The target is the U-box domain of human ubiquitin conjugation factor E4 B: DAPDEFRDPLMDTLMTDPVRLPSGTIMDRSIILRHLLNSPTDPFNRQTLTESMLEPVPELKEQIQAWMREKQNS

The starting design is an 88-residue minibinder: SLSPNQLIDKINEVIGEFEKLIPELSPENASATRETIRFLREFIERARNAFGKVPEEIIASDLDFVLRFARLVLKHMREKAAAYAASQ

A model of the two together, with the target as the first chain:
Amino acid sequence: DAPDEFRDPLMDTLMTDPVRLPSGTIMDRSIILRHLLNSPTDPFNRQTLTESMLEPVPELKEQIQAWMREKQNS
Amino acid sequence: SLSPNQLIDKINEVIGEFEKLIPELSPENASATRETIRFLREFIERARNAFGKVPEEIIASDLDFVLRFARLVLKHMREKAAAYAASQ
């Protein structure tokens, strides 16, 4: 029911802490952190990736939270 | 739920798809794809080395996660190949 852009591309679950990878992909933080246990690389361009290089996407987080509130109230 | 060996078979299928795609990619994306293949093969070897040492459920969980990422990256690279072909 949620828009595709609110769902994590790997797990298809509603994101709770969306972050942007240097390659441009937006994923949930917990998912990419789990990936980093396997490999210290951005999986989409194979460049070095560390936790600190993940950019929070607070506007998207707010949009998801607002959508959740509207769904609960409608 | 799939066994570790079944999951390894599926990852090897994705590796095959990456290999077929490489001739259609830009030099930069072909290089990234070869690195992805190397990672996947090394990950499979580490998973095989864990047999009998780590609970099977944990091994399967890690393989499933990596398989999901491999498929997502493959989708990404197919899009890159199509864009590259259009630019030639």

The site combines nonpolar loop residues of the target (P9, L10, P43 and F44) with a helix carrying I31, R34, H35 and N38. The binder's third helix covers the nonpolar patch and meets target R34, while its second helix faces target N38, S39 and R46. However plausible they look, all structures and binding effects here are computed predictions, not measurements. Each step edits the best binder so far, called the parent sequence, and is ranked against it.

Q: What does T to Q at position 36 do?

A: The design ranks worse. Both side chains hydrogen bond to target R46, but with glutamine, R46 leaves binder A32 and touches binder F39. The longer side chain may hold the arginine less favorably, and new contacts with target N38 and M11 do not rescue the edit.

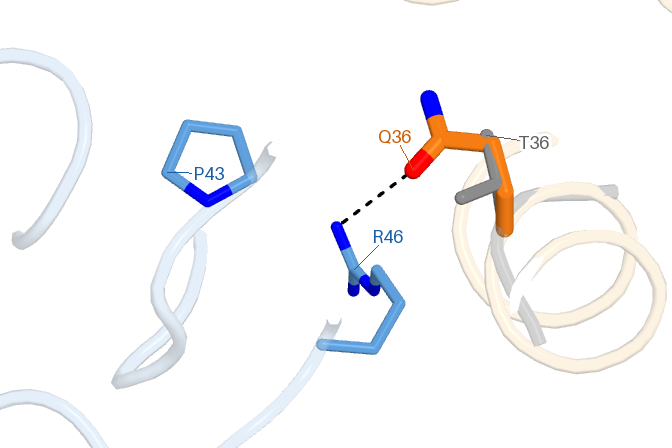
T to Q at position 36, with the old side chain gray, the new one orange, and target P43 and R46 blue. These views use one predicted model apiece and draw its polar contacts as dashes; a bond that most other predictions lack is treated as absent in the text.

Q: How about F to H at position 39, F to L at position 69 and V to W at position 73?

A: Together they rank far worse. In the parent sequence, F39 lies against target N38 and S39, F69 sits centrally on the site, and V73 meets target P43 and F44. The edited binder cannot be placed reliably. Tryptophan may crowd the target loop, but no single edit can be blamed.

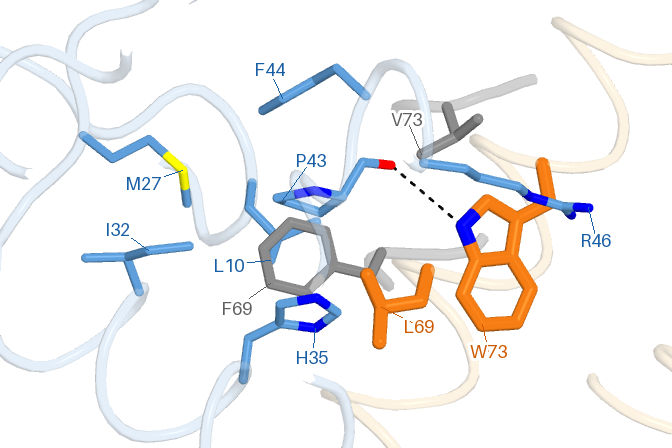
F to L at position 69 and V to W at position 73, with target L10, H35, P43 and F44.

Q: What follows from F to T at position 39 with F to H at position 43?

A: This pair ranks far worse. Both phenylalanines rest on target N38, and their replacements yield no dependable model of the complex. Smaller, more polar side chains plausibly cover this edge of the site less well.

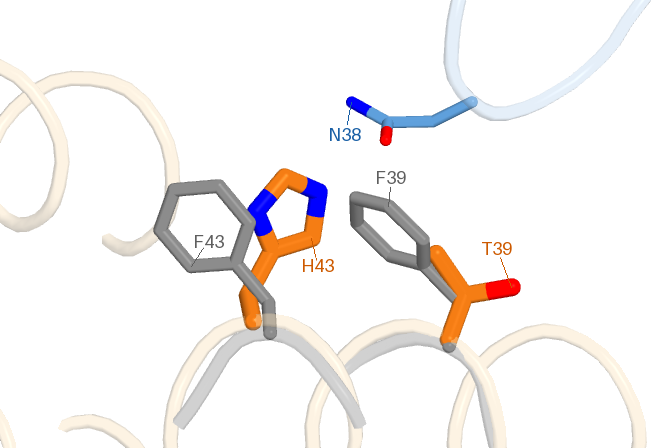
F to T at position 39 and F to H at position 43 near target N38, with the old binder overlaid on the new pose.

Q: What of A to D at position 32, V to W at position 73 and M to V at position 77?

A: The step ranks far worse. Beforehand, binder A32 touches target R46, V73 meets target P43 and F44, and M77 only grazes F44. Aspartate could in principle pair with the arginine, but the new arrangement is too uncertain to tell. Tryptophan at 73 is again a suspect, though never tested alone.

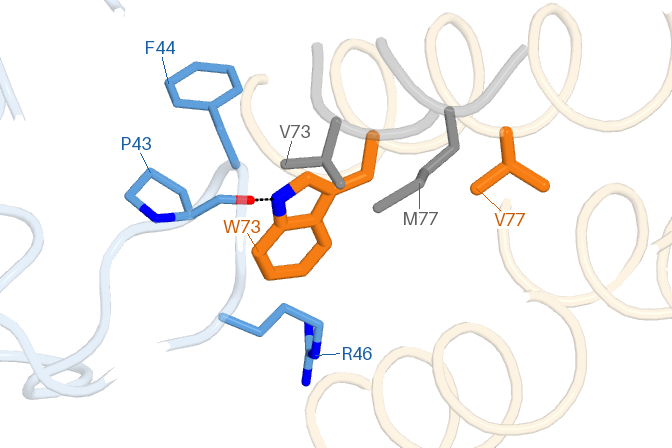
V to W at position 73 and M to V at position 77, with target P43, F44 and R46.

Q: How does S to Y at position 61 fare with L to V at position 72?

A: It ranks far worse. Serine's hydrogen bonds to target R34 give way to simple packing by tyrosine. Valine keeps leucine's target partners, P9, L10 and F44, though its shorter side chain may fit them more loosely. The second helix also loses contacts with target N38 and R46, suggesting a wider shift.

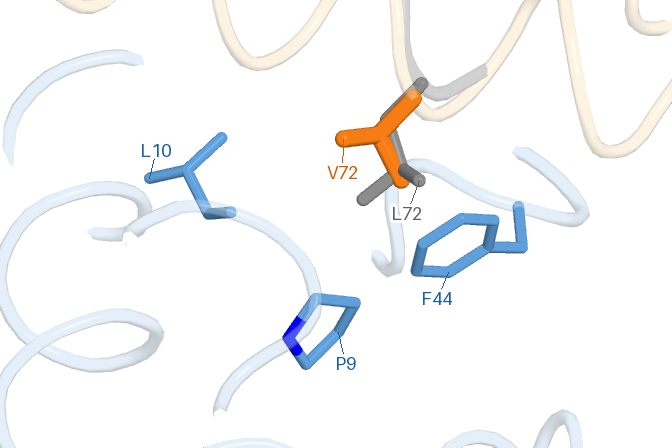
L to V at position 72, beside target P9, L10 and F44.

Q: What happens with F to W at position 69 alone?

A: The result ranks far worse. Binder F69 is surrounded by target L10, M27, I31, H35, P43 and F44, whereas the tryptophan version finds no convincing placement. The larger double ring probably exceeds the room available.

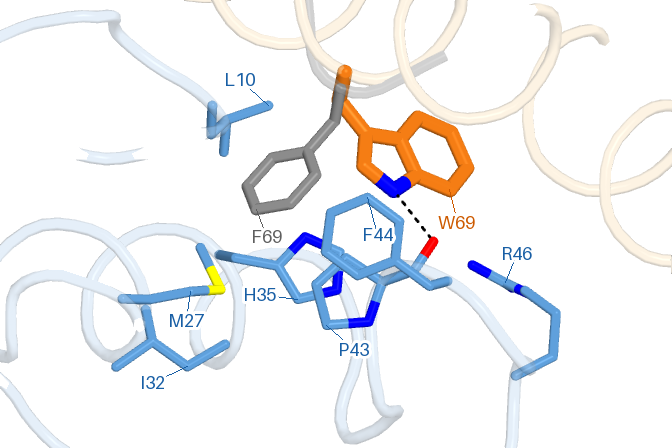
F to W at position 69, among target L10, M27, H35, P43 and F44.

Q: And A to K at position 32 with T to Y at position 36?

A: These rank far worse. The original alanine touches target R46 and the threonine hydrogen bonds to it, while the new contacts are uncertain. Lysine may repel the arginine, and tyrosine holds its hydroxyl much farther from the backbone than threonine does.

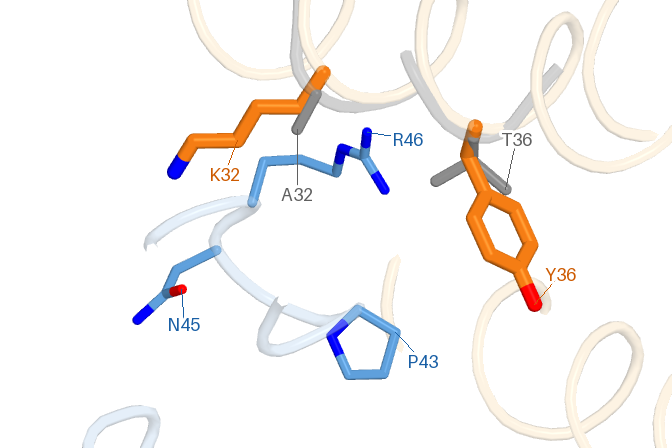
A to K at position 32 and T to Y at position 36, with target P43, N45 and R46.

Q: What comes of A to E at position 32, T to K at position 36 and L to F at position 72?

A: The combination ranks far worse, with no trustworthy structure to inspect. Lysine replaces a hydrogen bond partner of target R46 with a like charge, which the nearby glutamate may not offset. Phenylalanine may also be too bulky for leucine's place against target P9, L10 and F44.

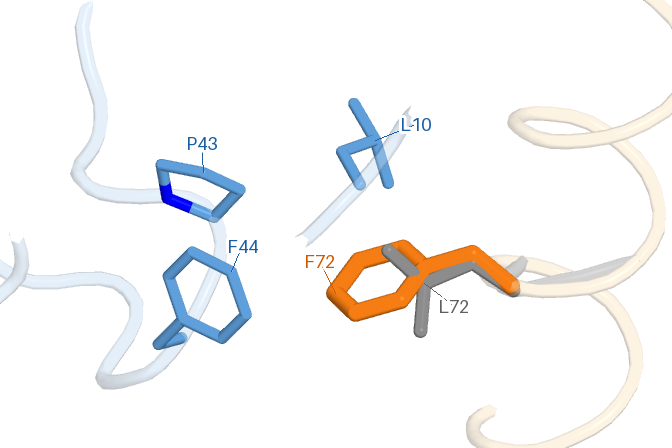
L to F at position 72 near target L10, P43 and F44, with the old binder overlaid on the new pose.

Q: How do S to Y at position 61 and F to Y at position 65 work together?

A: They rank worse. Binder Y65 still lies against target L10 and R34 and hydrogen bonds to the backbone of I31, but gives up phenylalanine's packing on I31 and H35. Binder Y61 again forfeits the hydrogen bonds to target R34, a possible cost in both steps containing it.

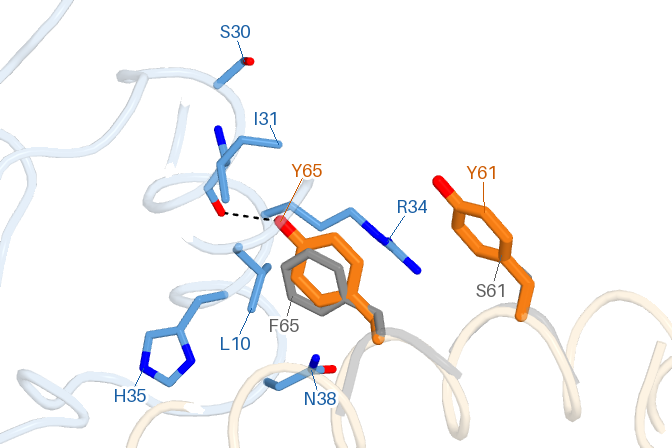
S to Y at position 61 and F to Y at position 65, with target L10, I31, R34 and H35.

Q: What is the effect of H to Y at position 76?

A: The design ranks better and becomes the parent sequence. Both rings lie against target F44, and binder F69 loses its own contact with that residue. No new partner explains the gain, but tyrosine's larger ring may cover F44 more fully.

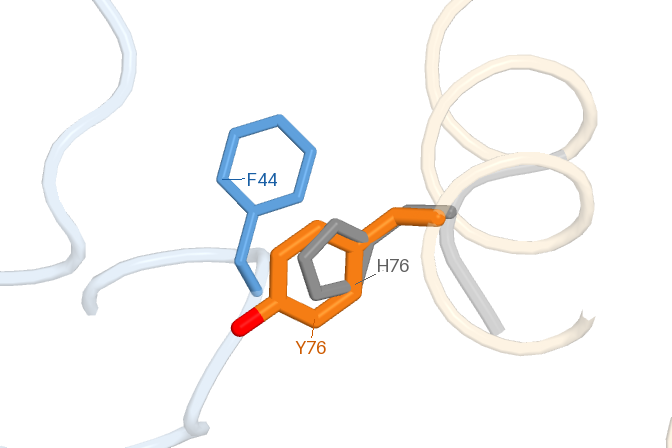
H to Y at position 76, beside target F44.

Q: With Y76 in place, what about S to R at position 61 and R to M at position 68?

A: This step ranks far worse and is dropped. In the parent sequence, S61 hydrogen bonds to target R34 and R68 leans on target L10; afterward, the binder's position is unresolved. An arginine facing R34 could cause repulsion, although methionine may share the blame.

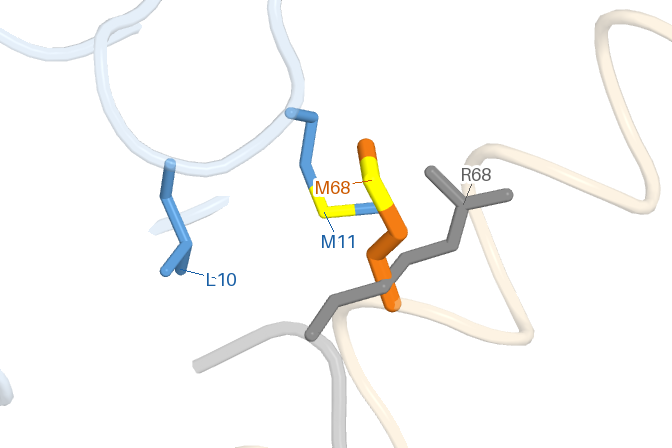
R to M at position 68, with target L10 and M11.

Q: Where do E to D at position 35, T to F at position 36 and F to L at position 69 lead?

A: The trio ranks better, and all three edits enter the parent sequence. Binder D35 touches target R46 as glutamate does, while F36 trades threonine's hydrogen bond for packing on that arginine. Binder L69 keeps target L10, H35 and P43 but releases M27 and I31, and binder F65 and R68 now reach target M11. The smaller leucine may let the helix settle differently, though this step cannot apportion credit.

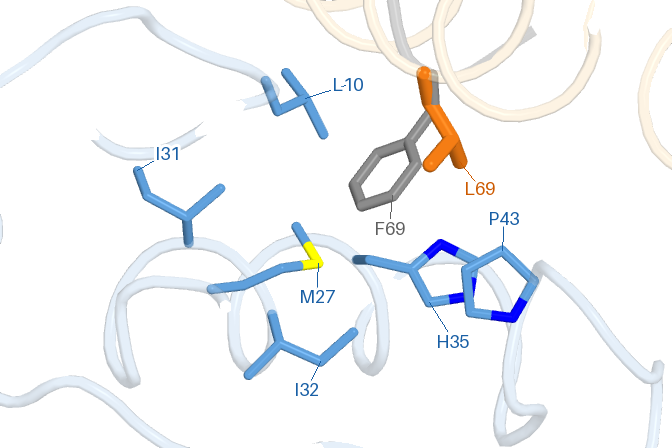
F to L at position 69, among target L10, M27, I31, H35 and P43.

Q: What if D to E at position 35 restores the glutamate?

A: It ranks about the same, so the parent sequence keeps D35. Either acid rests against target R46, and the difference in length seems to matter little.

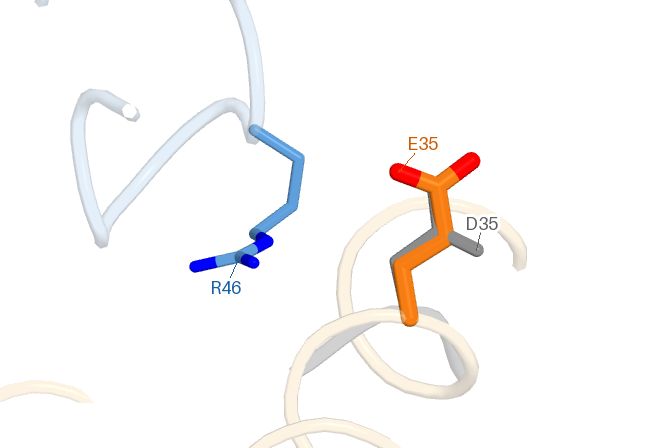
D to E at position 35, next to target R46.

Q: What results from D to W at position 62, R to M at position 68 and L to F at position 69?

A: The design ranks far worse, and its contacts cannot be assigned reliably. Tryptophan cannot keep aspartate's salt bridge to target R34, which is a likely cost. The step also replaces the arginine lying on target L10 and M11 and returns bulk to the center, so the cause remains open.

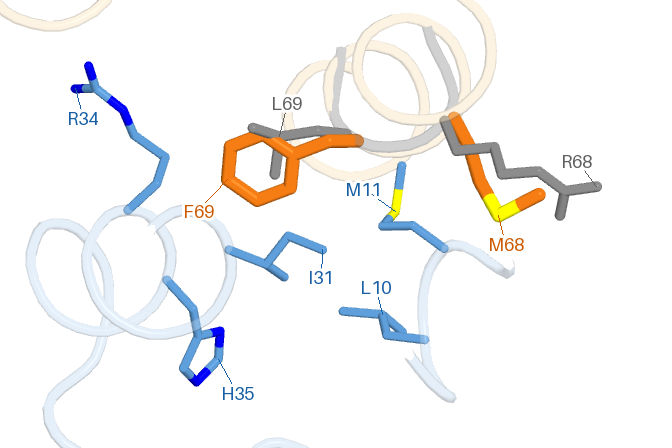
R to M at position 68 and L to F at position 69 near target L10, M11, I31 and H35, with the old binder overlaid on the new pose.

Q: How does D to E at position 35 fare alongside F to T at position 36?

A: The pair ranks better and is kept. Position 35 stays against target R46, while threonine replaces phenylalanine's packing with a hydrogen bond to it. Since the glutamate edit alone makes little difference, threonine probably supplies the gain.

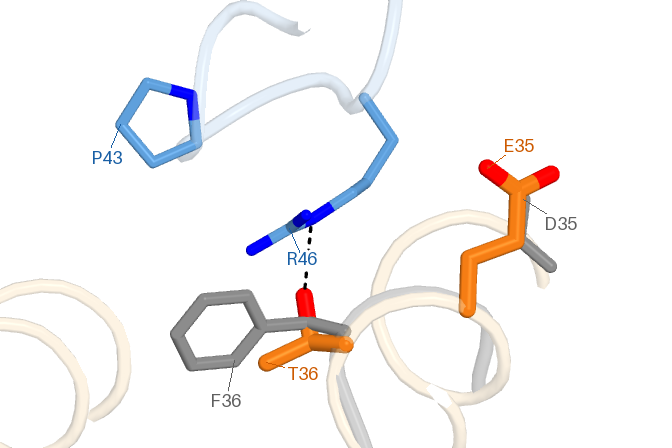
D to E at position 35 and F to T at position 36, with target P43 and R46.

That step gives the best design overall: SLSPNQLIDKINEVIGEFEKLIPELSPENASATRETIRFLREFIERARNAFGKVPEEIIASDLDFVLRLARLVLKYMREKAAAYAASQ

It ranks far better than the start, has a confidently predicted interface, and differs only by F to L at position 69 and H to Y at position 76. Leucine alone separates it from the lower-ranked design carrying just Y76, so each edit contributes. The comparison also suggests that F36 enters the parent sequence only as a passenger with the leucine.

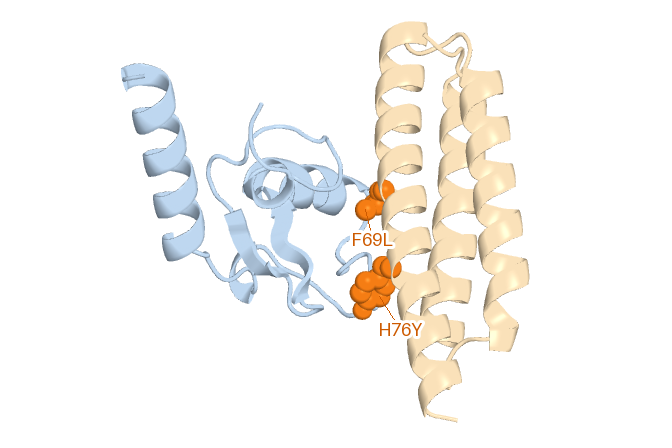
The final complex, with the target pale blue, the binder pale orange, and side chains that differ from the start as orange spheres.

Against this target, the predictions favor a nonpolar helix face with carefully sized side chains. On the binder, that means F65 against the target helix, leucine at 69 ahead of phenylalanine or tryptophan, L72 and V73 against the target loops, and tyrosine at 76 on target F44. Binder R68 covers target L10 and M11, while binder F39 and F43 cover target N38.

The predictions also favor polar partners for the target's arginines: binder S61 and D62 for R34, and binder T36 for R46, flanked by a small A32 and either acid at 35. The clearest things to avoid are tryptophan at 69 and glutamine at 36. More tentatively, since those edits come in groups, the predictions disfavor positive charges facing either arginine, bulky residues at 61, 62 or 73, resizing L72, and polar replacements at 39 and 43.